Substitutions in a nanobody directed at a DUF736 domain-containing protein

The site on this DUF736 domain-containing protein mixes two kinds of chemistry. Its strands carry aromatic and aliphatic side chains among charged ones, and a neighbouring loop is rich in acidic residues. A binder has to cover the nonpolar groups while compensating the polar ones for any water it displaces. All structures and binding outcomes described here were computed, and none was checked by experiment.

Target sequence: MATIGTFTQTDTGFSGDITTLTINAEKVSIVMVDDGTHENAPTHRVYLGKAEIGAGWAKVSTEKREYLSVKIDDPSLPAPLYARLFADEGGRTHSLIWSRTEDRSSNRSAGARPGRRRQG

Starting nanobody sequence: QLQLQESGPGLVKPSETLSLTCTVSGGSVNSRISYWGWIRQPPGKGLEWIGHIYVSGVTFYNPSLENRVTISVDTSKNQFSLKLSSVTAADTAVYYCARGLLYRYPPHLFEYRGQGTLVTVSS

The predicted pose of the binder on its target:
Amino acid sequence: MATIGTFTQTDTGFSGDITTLTINAEKVSIVMVDDGTHENAPTHRVYLGKAEIGAGWAKVSTEKREYLSVKIDDPSLPAPLYARLFADEGGRTHSLIWSRTEDRSSNRSAGARPGRRRQG
Amino acid sequence: QLQLQESGPGLVKPSETLSLTCTVSGGSVNSRISYWGWIRQPPGKGLEWIGHIYVSGVTFYNPSLENRVTISVDTSKNQFSLKLSSVTAADTAVYYCARGLLYRYPPHLFEYRGQGTLVTVSS
């Protein structure tokens, strides 16, 4: 896991920076777009200046922790960047956390391969 | 414009259950950016957070009340509710329903609330 950005709240969402070995994005904004009722629609859009570089989805984890699921996907990236935005202690700032753990995506789930049901 | 309206009995006997409903208009209880909650103000005291609920069903309760409190959402009526069991005179307060927005500082800040309803617990 790595902290790749730090954000502060604004009237419309969050503002901050994203920094990795190859990314140095300043004045990134995460903007709440509306009071969506569809589970799959983003609740936020991510901008670098005027460029839309991603989206966010408001979530609450099974451990009762609020976070924003963030996808950064821009033509300059070889693959989308997935991260989670969590409130820091005290709630004043938020940290954007990336992890190398390959998503336990449903298409990569070995436990969901039914052919293994027959092994003893 | 969002509006929240408390309803329920204003008088409850000790040991019974206090039950209040909040009707939401100008918005939806299904909002993924919102949490819905209850706060109260006992006479002569400050505001006390009771708890809140997300559309997912996840709840957070004040630890001092958590064994007596249930908050729930009725999406078909665009309402959410409070049940507080085994009440005593210490539970006499003005009760407010409220809406908070995710990712606002300070945490658990309710930016929208109803007018409040007085509930008296009297033997």

Residues are numbered sequentially along each chain, without an antibody numbering scheme. In the starting model, the nanobody's CDR1 lay against the target loop around D35, CDR2 met target V60, K64 and E66, and CDR3 reached target Q9, F14, Y67 and L68. Each design was made from, and compared with, the template, meaning the best nanobody up to that point. All substitutions were in the nanobody.

The substitution I33->Y weakened predicted binding. In the template, this CDR1 isoleucine rested against target M32, D35 and T43. The tyrosine variant could not be placed reliably, so its contacts are unknown, but a long phenolic side chain may not fit a space that accommodated a compact aliphatic one.

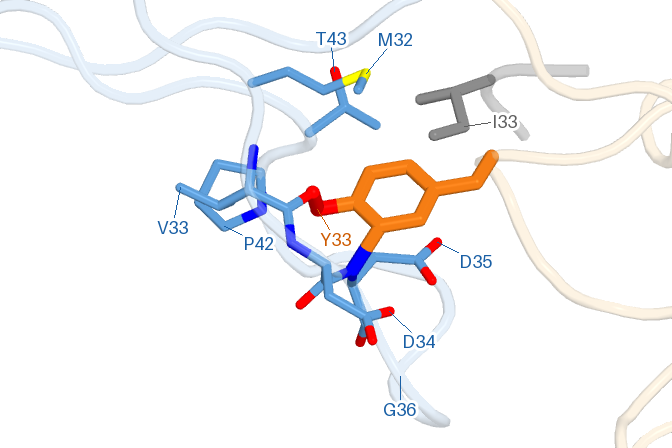
The I33->Y site with target M32, D35 and T43, with the old side chain in gray, the new one in orange and target residues in blue. Dashes in these pictures mark polar contacts in a single prediction; the text goes by what most predictions agree on, which may be fewer bonds.

Combining R32->Y with I33->D also gave weaker predicted binding. Nanobody R32 had contacted target G36, E39 and T43 and hydrogen-bonded to the backbone of H38, E39 and A41. No dependable arrangement emerged for the variant. Removing a positive charge and adding a negative one beside an acidic loop was plausibly unfavourable, although the two effects could not be separated.

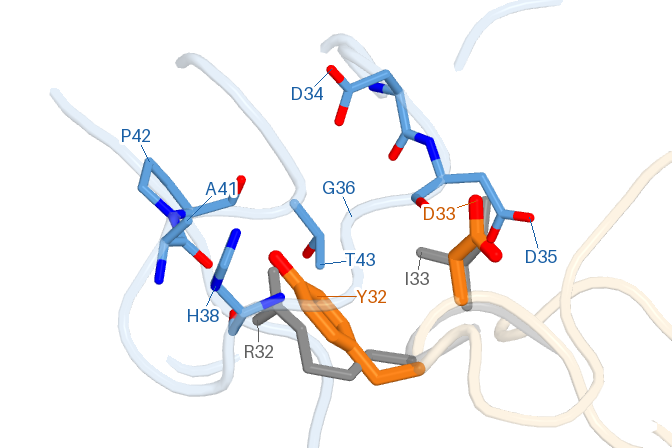
R32->Y and I33->D, with the variant overlaid on the template's pose, near target D35, G36, H38 and T43.

With R104->S in CDR3, predicted binding was essentially unchanged, and the starting nanobody remained the template. The arginine had hydrogen-bonded to the backbone of target D11, whereas serine only grazed Q9. Nanobody Y103 also lost its packing against target E66, and nanobody Y105 its backbone hydrogen bond to Q9. These interactions apparently added little in this setting.

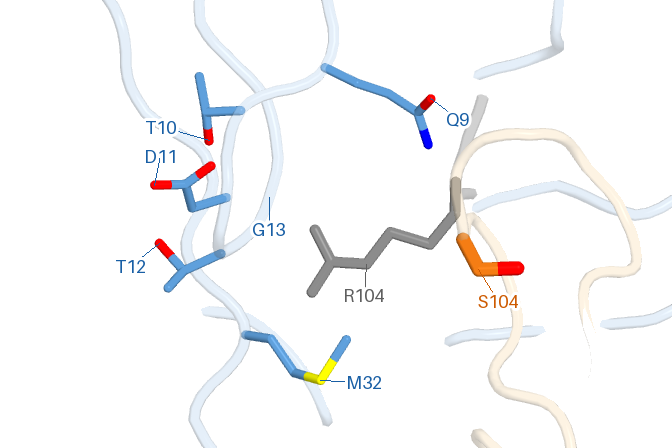
The R104->S site with target Q9, T10 and D11.

The paired CDR3 substitutions L101->R and Y103->W made predicted binding much stronger, and this design became the template. L101 had made no consistent contact, but R101 formed a salt bridge with target D35. Like the tyrosine before it, W103 lay against target F14, Y67 and L68 and hydrogen-bonded through its backbone to Q9. It gave up contact with target E66 and H94, along with hydrogen bonds to the Y67 and L68 backbone, and reached H44 and A58 instead.

Elsewhere, nanobody N30 met target T37, nanobody I33 formed a main-chain hydrogen bond with D35, and nanobody H108 touched E66, while nanobody R32, R104 and Y105 lost hydrogen bonds. Charge pairing at the loop and a broader ring on the nonpolar strand surface are both reasonable explanations, but neither substitution was tested alone.

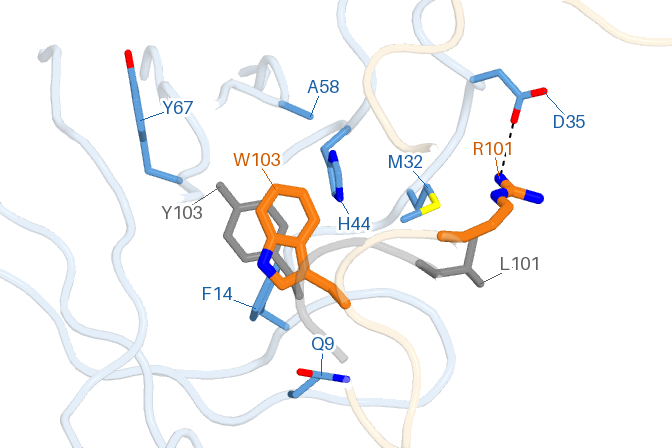
L101->R and Y103->W with target F14, D35, H44, A58 and Y67.

Predicted binding became much weaker with Y54->I in CDR2. The tyrosine had lain against target V60 and E66 and hydrogen-bonded to E66, and the variant had no trustworthy placement. Isoleucine is branched near the backbone and has neither a flat ring nor a polar group, any of which could matter beside a carboxylate.

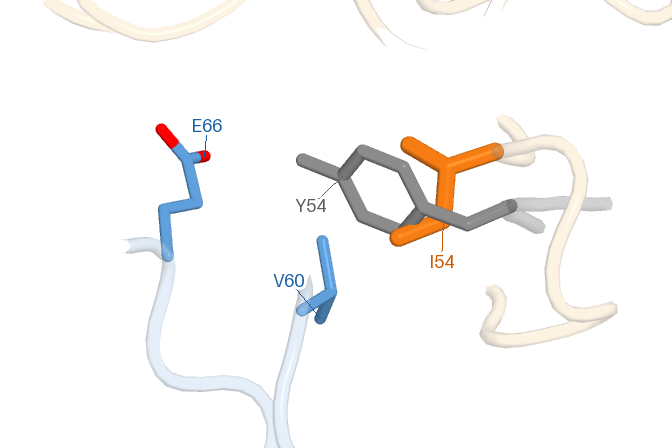
The Y54->I site with target V60 and E66.

The CDR3 substitution L102->W led to weaker predicted binding. Leucine had touched only target E66, whereas tryptophan also reached H44, A58, Y67 and L68 and hydrogen-bonded to the K59 backbone. Nanobody R32 gained hydrogen bonds to the target loop, but the R101 salt bridge and the I33 main-chain bond to target D35 disappeared, as did the contact of nanobody N30 with T37. The new ring may have competed for the surface used by W103 and shifted the binder at the loop.

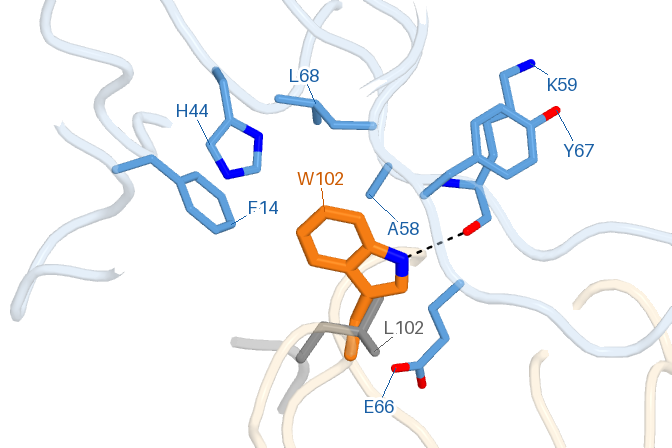
The L102->W site with target H44, A58, K59, E66, Y67 and L68.

In CDR1, S31->Y weakened predicted binding greatly. The serine had hydrogen-bonded to the backbone of target D35, and the variant could not be positioned with confidence. Tyrosine also has a hydroxyl, but holds it at the far end of a ring, probably too far out to make the same bond.

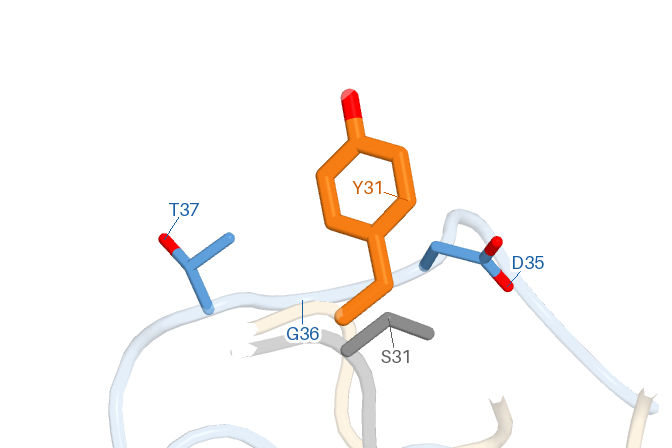
The S31->Y site with target D35, G36 and T37.

The design carrying T59->Y in CDR2 was predicted to bind much more weakly. Its backbone hydrogen bond to target K64 survived, so the local contacts did not explain the result. Farther away, nanobody R32 and I33 lost their main-chain bonds with target D35 and nanobody N30 left T37, while nanobody Y105 settled against target T10 and D11. This pattern suggests a change in how the whole binder sat.

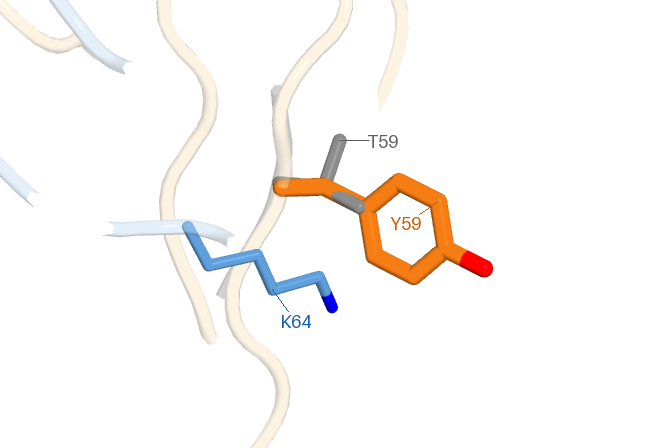
The T59->Y site with target K64.

W103->S in CDR3 produced much weaker predicted binding. The indole's contacts with target F14, H44, A58, Y67 and L68 vanished, together with the backbone bond to Q9, and serine touched M32 instead. Nanobody S31 and R32 also lost hydrogen bonds to the loop around target D35, and new contacts from nanobody R32, F60 and L102 did not compensate. The large ring therefore appeared to anchor the interface.

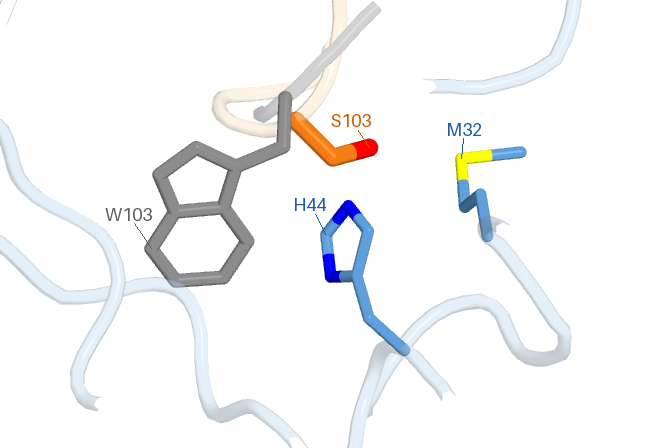
W103->S, with the template overlaid on the variant's pose, near target M32 and H44.

Y105->K, also in CDR3, strengthened predicted binding and was carried forward in the template. Tyrosine had only brushed target Q9, whereas lysine hydrogen-bonded to the Q9 backbone and lay against T10. The backbone of nanobody R104 gained a bond to Q9, although nanobody H108 lost its interactions with target E66. A flexible chain ending in a hydrogen-bond donor may suit this polar stretch better than a rigid ring.

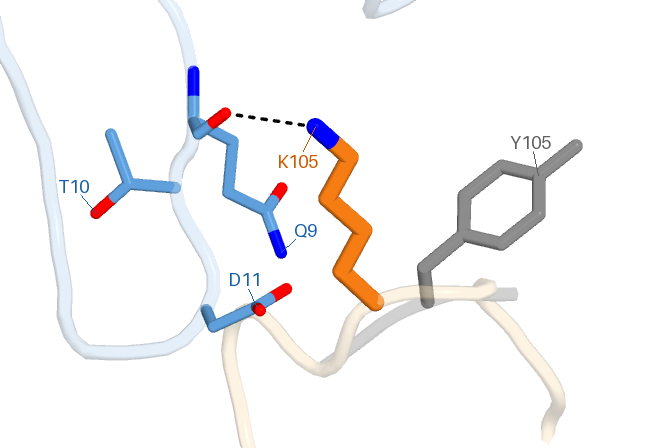
The Y105->K site with target Q9, T10 and D11.

After S31->V, predicted binding was much weaker. Valine touched target G36 but had no hydroxyl to offer the D35 backbone. Nanobody I33 lost its packing and main-chain bond with D35, nanobody N30 left T37, and nanobody R32 came close to the like-charged target K59, although the H108 bond to target E66 returned. Taken with the tyrosine result, this suggested that position 31 needed a side chain both small and able to donate a hydrogen bond.

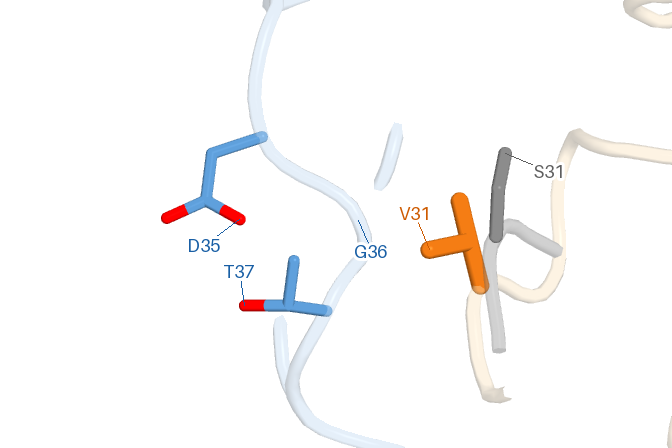
The S31->V site with target D35, G36 and T37.

The CDR2 substitution V58->Q sharply weakened predicted binding. Valine had nestled against target V60 and K64, and no reliable complex was obtained with glutamine. A polar amide is probably a poor partner for a surface formed by a valine and the hydrocarbon portion of a lysine.

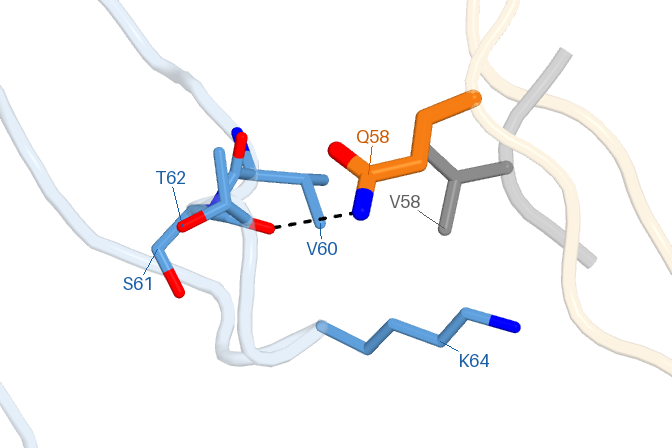
The V58->Q site with target V60, S61, T62 and K64.

For L102->V, the prediction was weaker binding. Valine still touched target E66, but the backbone bonds from nanobody I33 to target D35 and from nanobody R104 to target Q9 were lost. Since both a larger and a smaller residue fared worse, leucine may have had the size and shape that let the surrounding loops seat well.

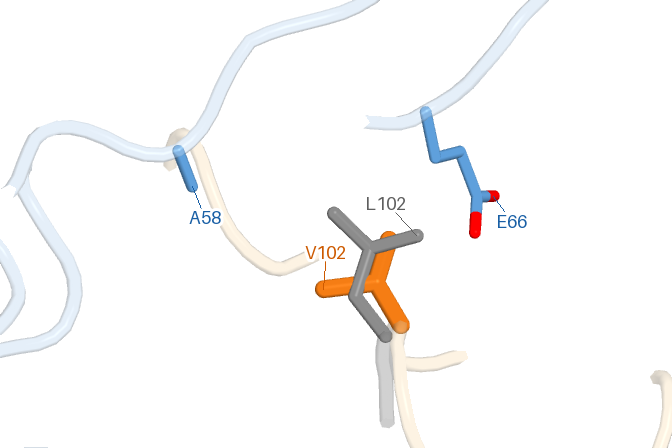
The L102->V site with target A58 and E66.

Predicted binding became stronger with Y54->H, and this design took over as the template. Histidine kept the contact with target V60 but gave up the tyrosine's interactions with E66. Nanobody Y35 now lay against both target residues and hydrogen-bonded to E66, while nanobody R104 lost its backbone bond to Q9. The smaller ring may have made room for Y35 while preserving a flat, polar character that isoleucine lacked.

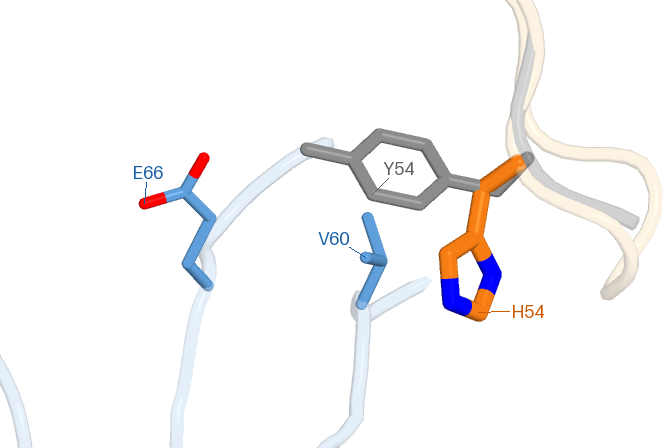
The Y54->H site with target V60 and E66.

V58->I left predicted binding about the same and was not adopted. Isoleucine retained the contacts with target V60 and K64 and extended to T62. In contrast to glutamine, it preserved the branched hydrocarbon character of the position, but its extra reach brought no evident benefit.

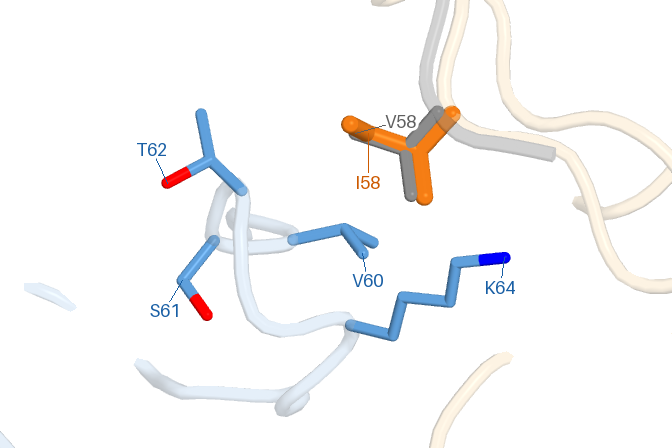
The V58->I site with target V60, T62 and K64.

The CDR1 substitution N30->S made no appreciable difference to predicted binding, so the template kept its asparagine. Either residue rested on target T37. Nanobody S31 lost its hydrogen bond to the target D35 backbone without a clear penalty, hinting that the compact shape of S31 mattered at least as much as that bond.

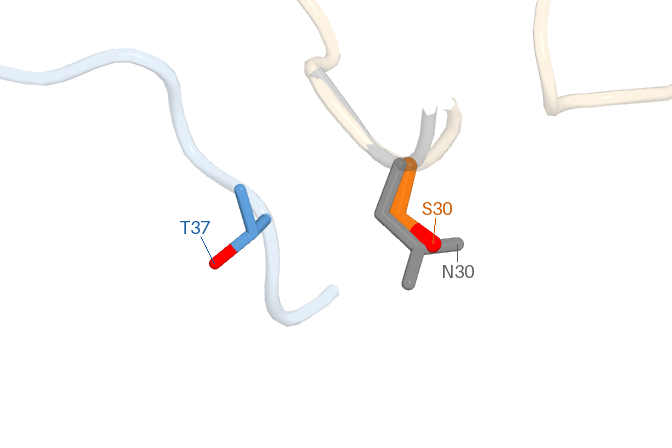
The N30->S site with target T37.

Together, S31->H and V58->Y made predicted binding far weaker. Histidine touched target G36 in place of serine's packing and hydrogen bond at D35. Tyrosine kept target V60 but exchanged K64 for S61 and T62. Nanobody N30 and R32 lost contacts along target D35 to T37, while nanobody R32 and R101 gained contacts with T43 and M32, respectively. The disturbance resembled that caused by valine at position 31, but the loss could not be assigned to either substitution alone.

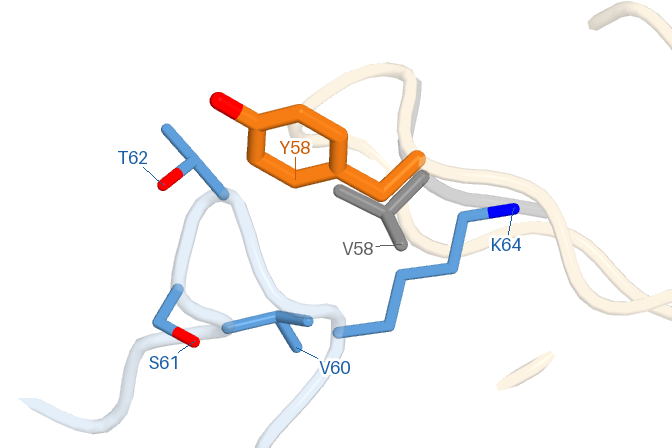
The V58->Y site with target V60, S61, T62 and K64.

The best design overall carried Y54->H, L101->R, Y103->W and Y105->K. Its predicted binding was much stronger than that of the starting nanobody, and its interface was modelled with confidence.

Final nanobody sequence: QLQLQESGPGLVKPSETLSLTCTVSGGSVNSRISYWGWIRQPPGKGLEWIGHIHVSGVTFYNPSLENRVTISVDTSKNQFSLKLSSVTAADTAVYYCARGRLWRKPPHLFEYRGQGTLVTVSS

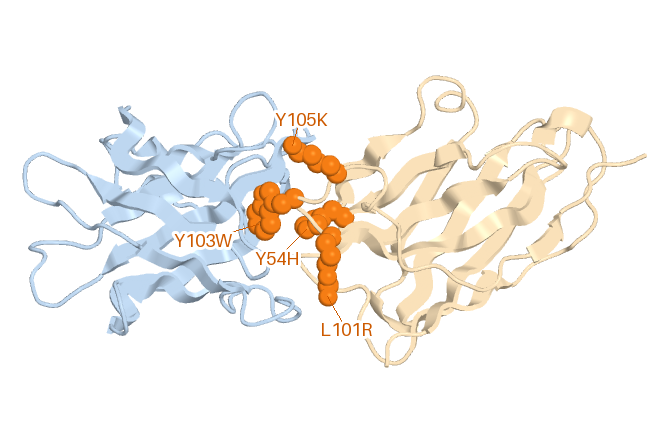
The whole final complex, with the target in pale blue, the nanobody in pale orange and the side chains that differ from the start as orange spheres.

The predictions favoured a binder that held the target's strands and its acidic loop at once. On the strands, this meant a large aromatic residue at nanobody position 103, where tryptophan covered target F14, H44, A58, Y67 and L68, with leucine beside it at 102. Around target V60, K64 and E66, the preferred nanobody residues were valine or isoleucine at 58 and a small polar ring at 54, supported by Y35, F60 and the backbone of T59. At the loop, the favoured arrangement paired nanobody R101 with target D35 and retained a small serine at 31, arginine at 32 and an aliphatic isoleucine at 33. Lysine was preferred to tyrosine at nanobody position 105, although it kept no steady contact in the final model, and positions 30 and 104 tolerated serine.

The changes to avoid, according to the predictions, were larger residues at nanobody position 31, tyrosine at 33 or 59, isoleucine at 54, a polar amide at 58, a size change at 102 and loss of the ring at 103. Added contacts at one position did not strengthen predicted binding when they came with a looser hold on the loop around target D35.